Interviewer: How can a small helical binder cover a site where greasy side chains lie among charged ones? Our target is a co-chaperone DjlA N-terminal domain-containing protein from Gammaproteobacteria.

Its sequence is: MLALLRSLFREVMSGNNGSGAAETAAVQLATASLLCEVSRADNHYDAREEKAKIHLLNHLLEIDDAAARALLAQARHKSENAISLFDFTNKLRALEQAERFELIKAMWQVAYADGHLDPQEEAVIRQVADLIYLDHPEFIRAKLAVVQTA

The starting minibinder is: LVPRVFEATGNALLAFYSFYMKTLEKIKGSKNYEREAEAIERLFFRLVLIVLFIGARKERRAEEEEARERASQ

Designer: It has to bury nonpolar surface without stranding charges away from water or a partner. Every structure and binding outcome we discuss is computed, and none is measured.

Interviewer: What happens with tyrosine in place of Val48, on the binder's second helix?

Designer: Predicted affinity decreases sharply. Valine rests against target Leu5, and the tyrosine candidate has no reliable pose. The large, polar-tipped ring may not fit there.

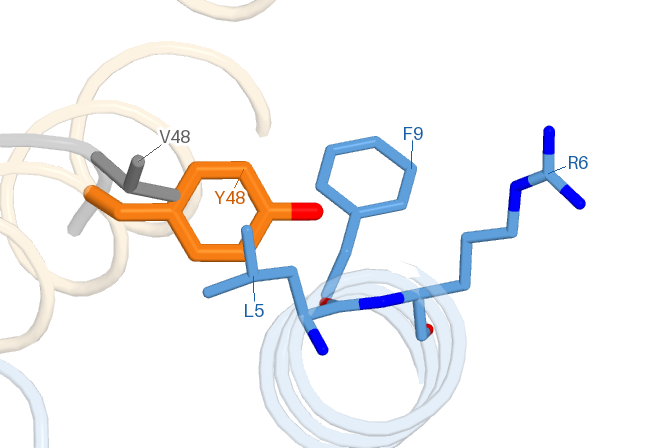
Tyrosine (orange) in place of Val48 (gray), with target Leu5, Arg6 and Phe9 (blue). Throughout, dashed lines are the polar contacts of just the one model drawn; the description keeps to bonds found in a majority of the models.

Interviewer: And leucine in place of Phe16, on the first helix?

Designer: Predicted affinity holds about steady. Phenylalanine touches target Leu103 and Met107, while leucine keeps only Leu103, apparently at little cost. The starting design remains the current lead.

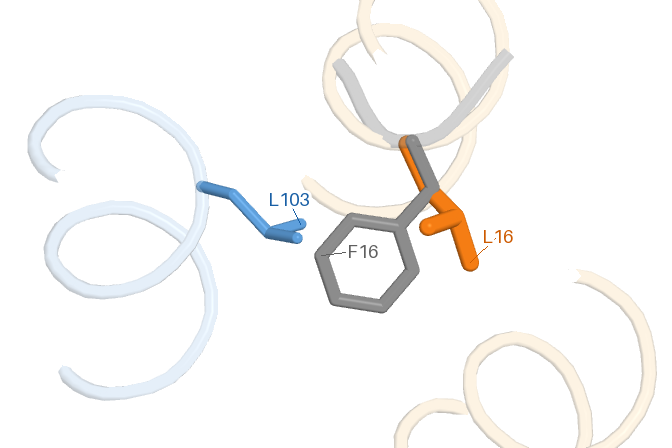
Leucine in place of Phe16, beside target Leu103.

Interviewer: What about aspartate in place of Phe19, with lysines in place of Glu36 and Arg61?

Designer: Predicted affinity decreases, and the pose is uncertain. Phe19 lay against target Leu92, Leu95 and Leu103, while Glu36 and Arg61 paired with target Lys91 and Asp118, respectively. A charge among leucines or a disrupted salt bridge could be responsible.

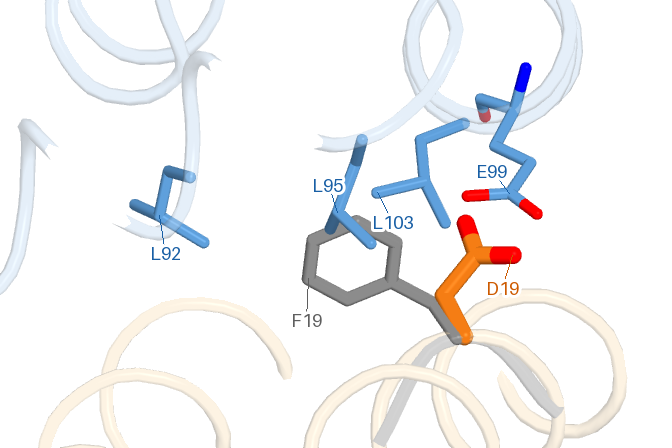
Aspartate in place of Phe19, with target Leu92, Leu95 and Leu103.

Interviewer: How does tyrosine in place of Phe16 fare?

Designer: Predicted affinity increases greatly, making this the current lead. The ring still meets target Leu103 and now hydrogen-bonds to its backbone, which neither phenylalanine's nor leucine's side chain can do. That plausibly helps, though the pose also shifts, bringing binder Lys26 to target Glu99 and binder Leu43 to target Ile132.

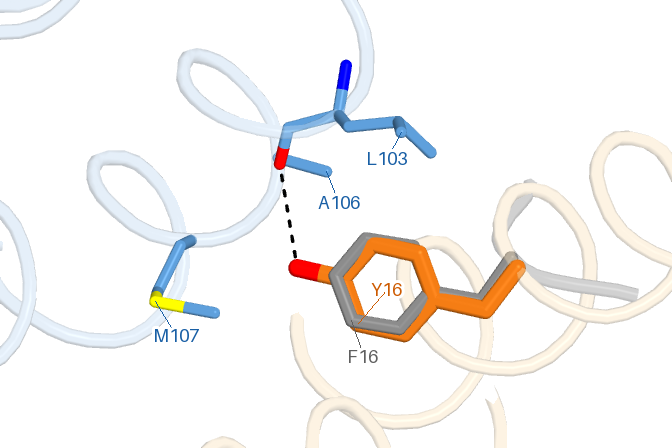
Tyrosine in place of Phe16, with target Leu103, Ala106 and Met107.

Interviewer: Valine in place of Leu14?

Designer: There is little change in predicted affinity, so leucine stays. Valine retains target Met1 but loses Leu5, a contact that seems dispensable here.

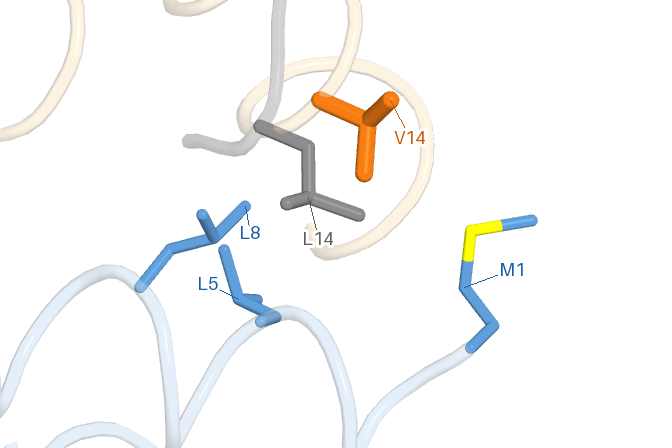
Valine in place of Leu14, with target Met1, Leu5 and Leu8.

Interviewer: Take arginine in place of Leu1, glutamate in place of Asn32 and methionine in place of Leu52.

Designer: Predicted affinity decreases steeply, with no dependable pose. The two loop residues made little contact, whereas Leu52 sat against target Leu57. Disturbed packing is possible, but no mutation is isolated.

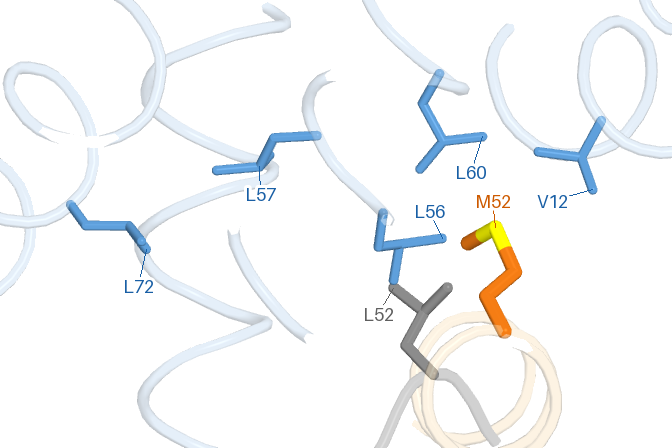
Methionine in place of Leu52, with target Leu56, Leu57 and Leu60.

Interviewer: And phenylalanine in place of Leu14, serine in place of Ala39, lysine in place of Leu43 and methionine in place of Arg60?

Designer: They bring a large decrease in predicted affinity, and the pose is unresolved. Leu14 touched target Met1 and Leu5, Ala39 target Phe88, and Leu43 target Ile132. Polar groups may suit the latter two poorly, and methionine cannot reproduce Arg60's salt bridges to target Asp46 and Glu49.

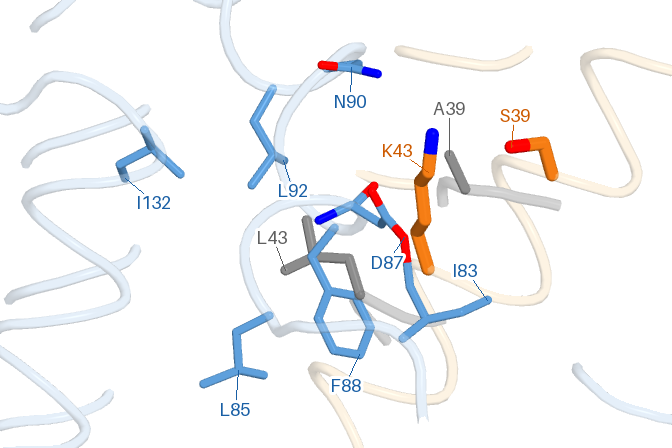
Lysine in place of Leu43 and serine in place of Ala39, with target Phe88 and Ile132.

Interviewer: Alanine in place of Ile40?

Designer: Predicted affinity is essentially unchanged, and the current lead stands. Alanine still reaches target Phe88, so isoleucine's bulk appears unnecessary.

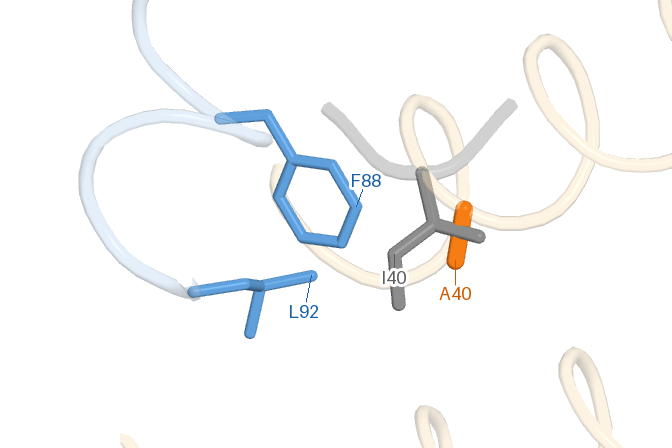
Alanine in place of Ile40, with target Phe88 and Leu92.

Interviewer: Consider tyrosines in place of Phe6 and Phe19, aspartate in place of Ala8 and arginine in place of Lys26.

Designer: Predicted affinity decreases greatly. Arginine adds a salt bridge to target Glu96, but the pose shifts. Binder position 6 leaves target His55, Leu56 and His59, position 8 leaves Val110, and position 19 leaves Leu95. The lost packing may outweigh the new pairing.

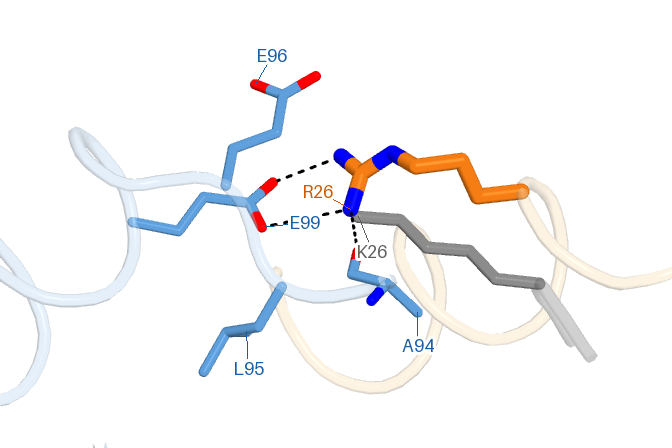
Arginine in place of Lys26, with target Ala94, Glu96 and Glu99.

Interviewer: What of lysine in place of Tyr17, histidine in place of Phe44 and alanine in place of Arg61?

Designer: This candidate's predicted affinity decreases. In a shifted pose, lysine trades target Leu8 and Val12 for a salt bridge to Glu11, and histidine meets Val12. Alanine forfeits the bridges to target Asp114 and Asp118. Either loss could matter.

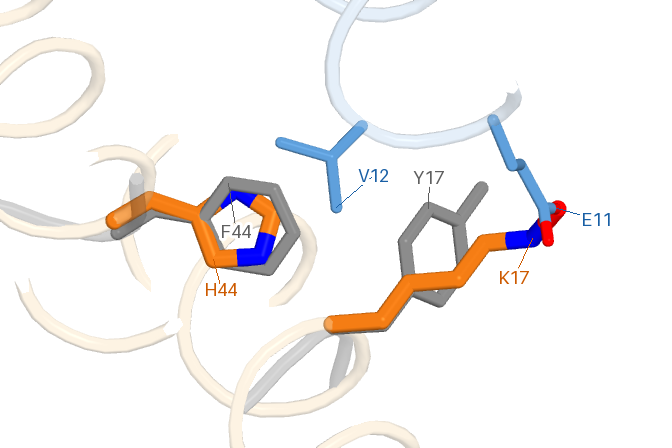
Lysine in place of Tyr17 and histidine in place of Phe44, with target Glu11 and Val12.

Interviewer: Valine in place of Phe44, alone?

Designer: Predicted affinity stays level, so it isn't kept. Phenylalanine only grazed target Phe9 and Val12, and valine grazes Leu5 as the pose shifts. The ring seems inessential.

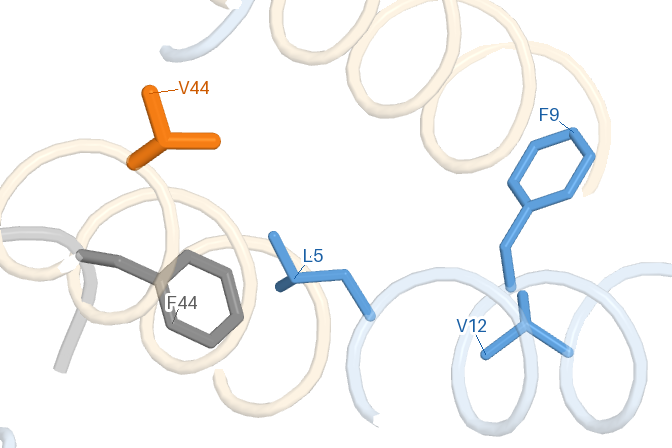
Valine in place of Phe44, with target Leu5, Phe9 and Val12.

Interviewer: Suppose we have leucine in place of Glu36, asparagine in place of Phe45 and tryptophans in place of Phe44 and Arg60?

Designer: A sharp decrease in predicted affinity follows, without a trustworthy pose. Phe45 nestled against target Val12, Ala75 and Lys78, which small, polar asparagine probably covers poorly. Arg60's charge goes too, so the cause is unclear.

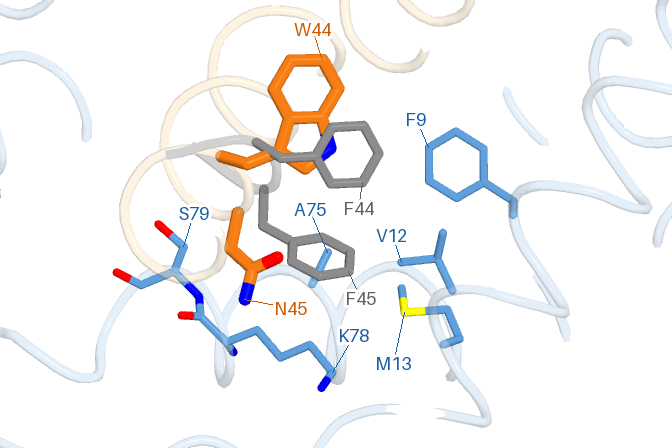
Asparagine in place of Phe45 and tryptophan in place of Phe44, with target Val12, Ala75 and Lys78.

Interviewer: And tryptophans in place of Arg4 and Gly10, histidine in place of Arg35 and isoleucine in place of Arg42?

Designer: Predicted affinity decreases heavily. Binder Trp10 presses against target Met1, Leu4 and Leu5 where glycine made scant contact, perhaps driving the accompanying shift in pose. Position 35 loses its bridge to target Asp87, and position 42 moves from target Asn81 and Ile83 to Phe88.

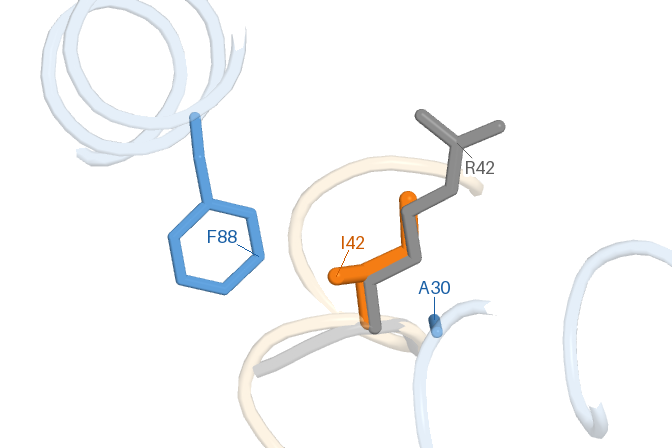
Isoleucine in place of Arg42, with target Ala30 and Phe88.

Interviewer: How about methionine in place of Leu14, lysine in place of Arg35 and glycine in place of Phe53?

Designer: Together they decrease predicted affinity. Methionine preserves contact with target Met1 and Leu5, but lysine drops the bridge to target Asp87 and glycine gives up target Ala41. Glycine may also loosen the helix.

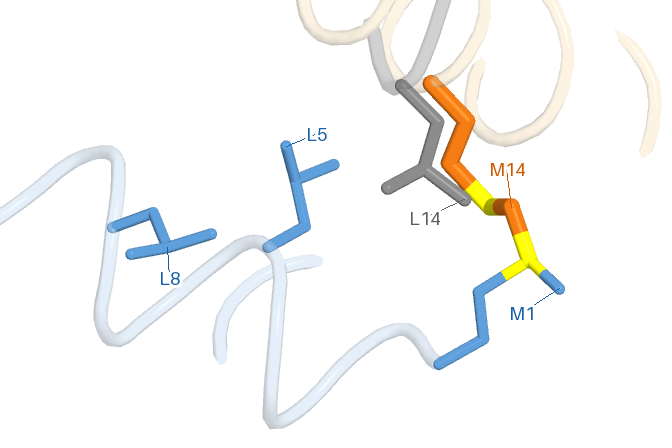
Methionine in place of Leu14, with target Met1, Leu5 and Leu8.

Interviewer: Take serine in place of Leu1, alanine in place of Ile40, aspartate in place of Phe53 and leucine in place of Glu59.

Designer: Predicted affinity increases, and all four enter the current lead. Aspartate exchanges target Ala41 for a salt bridge with target Lys53. Leucine lies against target His55 and Leu56, while binder Glu63 takes over the hydrogen bond to His55. These look the likelier contributors, since serine hardly reaches the target and alanine alone was neutral.

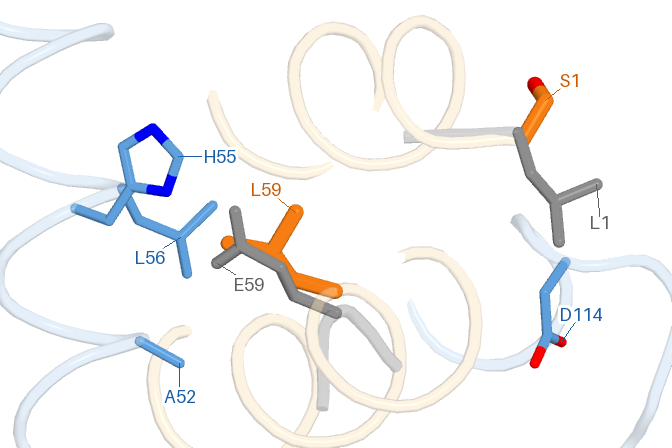
Leucine in place of Glu59 and serine in place of Leu1, with target His55, Leu56 and Asp114.

Interviewer: What about alanine in place of Tyr16, glutamine in place of Met21 and isoleucine in place of Thr23?

Designer: Again predicted affinity increases, and this becomes the current lead. Alanine surrenders the hydrogen bond to target Leu103, but binder Ala15 now meets that residue, and binder Phe19 gains target Leu92 and Leu95. Isoleucine keeps threonine's neighbours, target Phe88 and Leu92, and may suit them better. Position 21 makes no lasting contact either way. Improved packing could offset the lost bond, though no single mutation earns the credit.

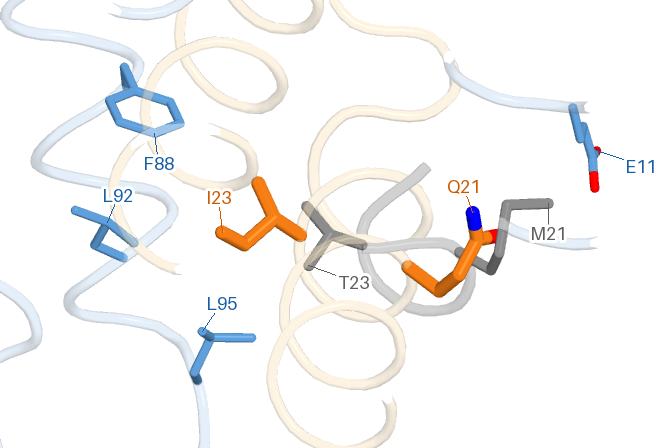
Isoleucine in place of Thr23 and glutamine in place of Met21, with target Glu11, Phe88 and Leu92.

Interviewer: Serine in place of Glu38?

Designer: Predicted affinity scarcely moves, so glutamate stays. It only brushes target Ser19 and Gly20, much as serine brushes target Glu23.

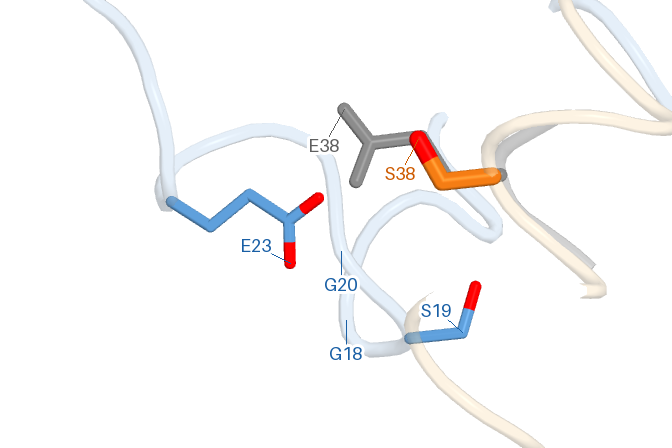
Serine in place of Glu38, with target Ser19, Gly20 and Glu23.

Interviewer: And leucine in place of Ala15, glutamate in place of Ile23 and tyrosine in place of Arg60?

Designer: Predicted affinity decreases greatly. Leucine only skims target Leu103, where alanine fitted closely. Glutamate leaves target Phe88 and Leu92 to pair with Lys91. Tyrosine hydrogen-bonds to target Arg48 but loses the Glu49 bridge. The new polar contacts apparently fail to compensate.

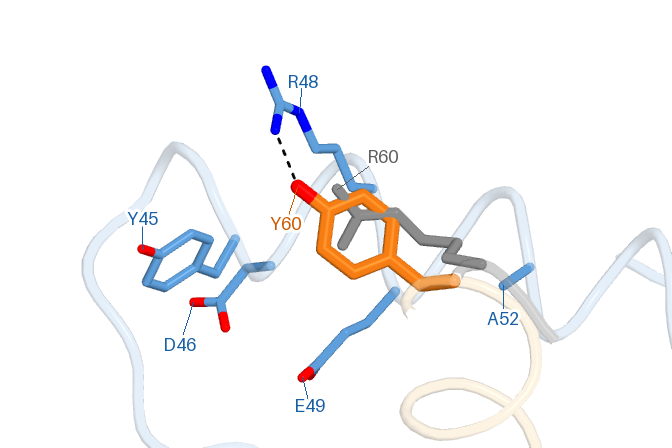
Tyrosine in place of Arg60, with target Arg48, Glu49 and Ala52.

Interviewer: Which candidate ranks highest overall?

Designer: The binder carrying Ser1, Ala16, Gln21, Ile23, Ala40, Asp53 and Leu59, with predicted affinity far above the start.

Its sequence is: SVPRVFEATGNALLAAYSFYQKILEKIKGSKNYEREAEAAERLFFRLVLIVLDIGARKLRRAEEEEARERASQ

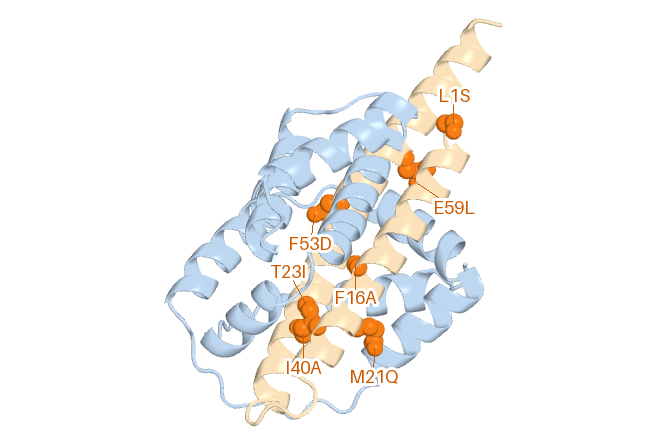
The final complex, with the target pale blue, the binder pale orange and side chains differing from the start as orange spheres.

Interviewer: So what does this target want from a binder?

Designer: The predictions favor nonpolar contacts along both helices: binder Phe19 among target Leu92, Leu95 and Leu103, binder Ile23 against target Phe88, and binder Tyr17 and Phe45 around target Val12. They also favor complementary charges, with binder Asp53 facing target Lys53, binder Arg60 facing target Glu49, and binder Lys58 and Arg61 facing target Asp114 and Asp118. Binder position 16 does well with hydrogen-bonding tyrosine, or with alanine alongside Gln21 and Ile23, while positions 14, 40 and 44 tolerate smaller nonpolar residues.

They disfavor tyrosine at binder position 48. Less certainly, because those mutations come in groups, they also disfavor charges on the greasy patches and trading nonpolar packing for an extra salt bridge, although Asp53 shows that such a trade can be accommodated.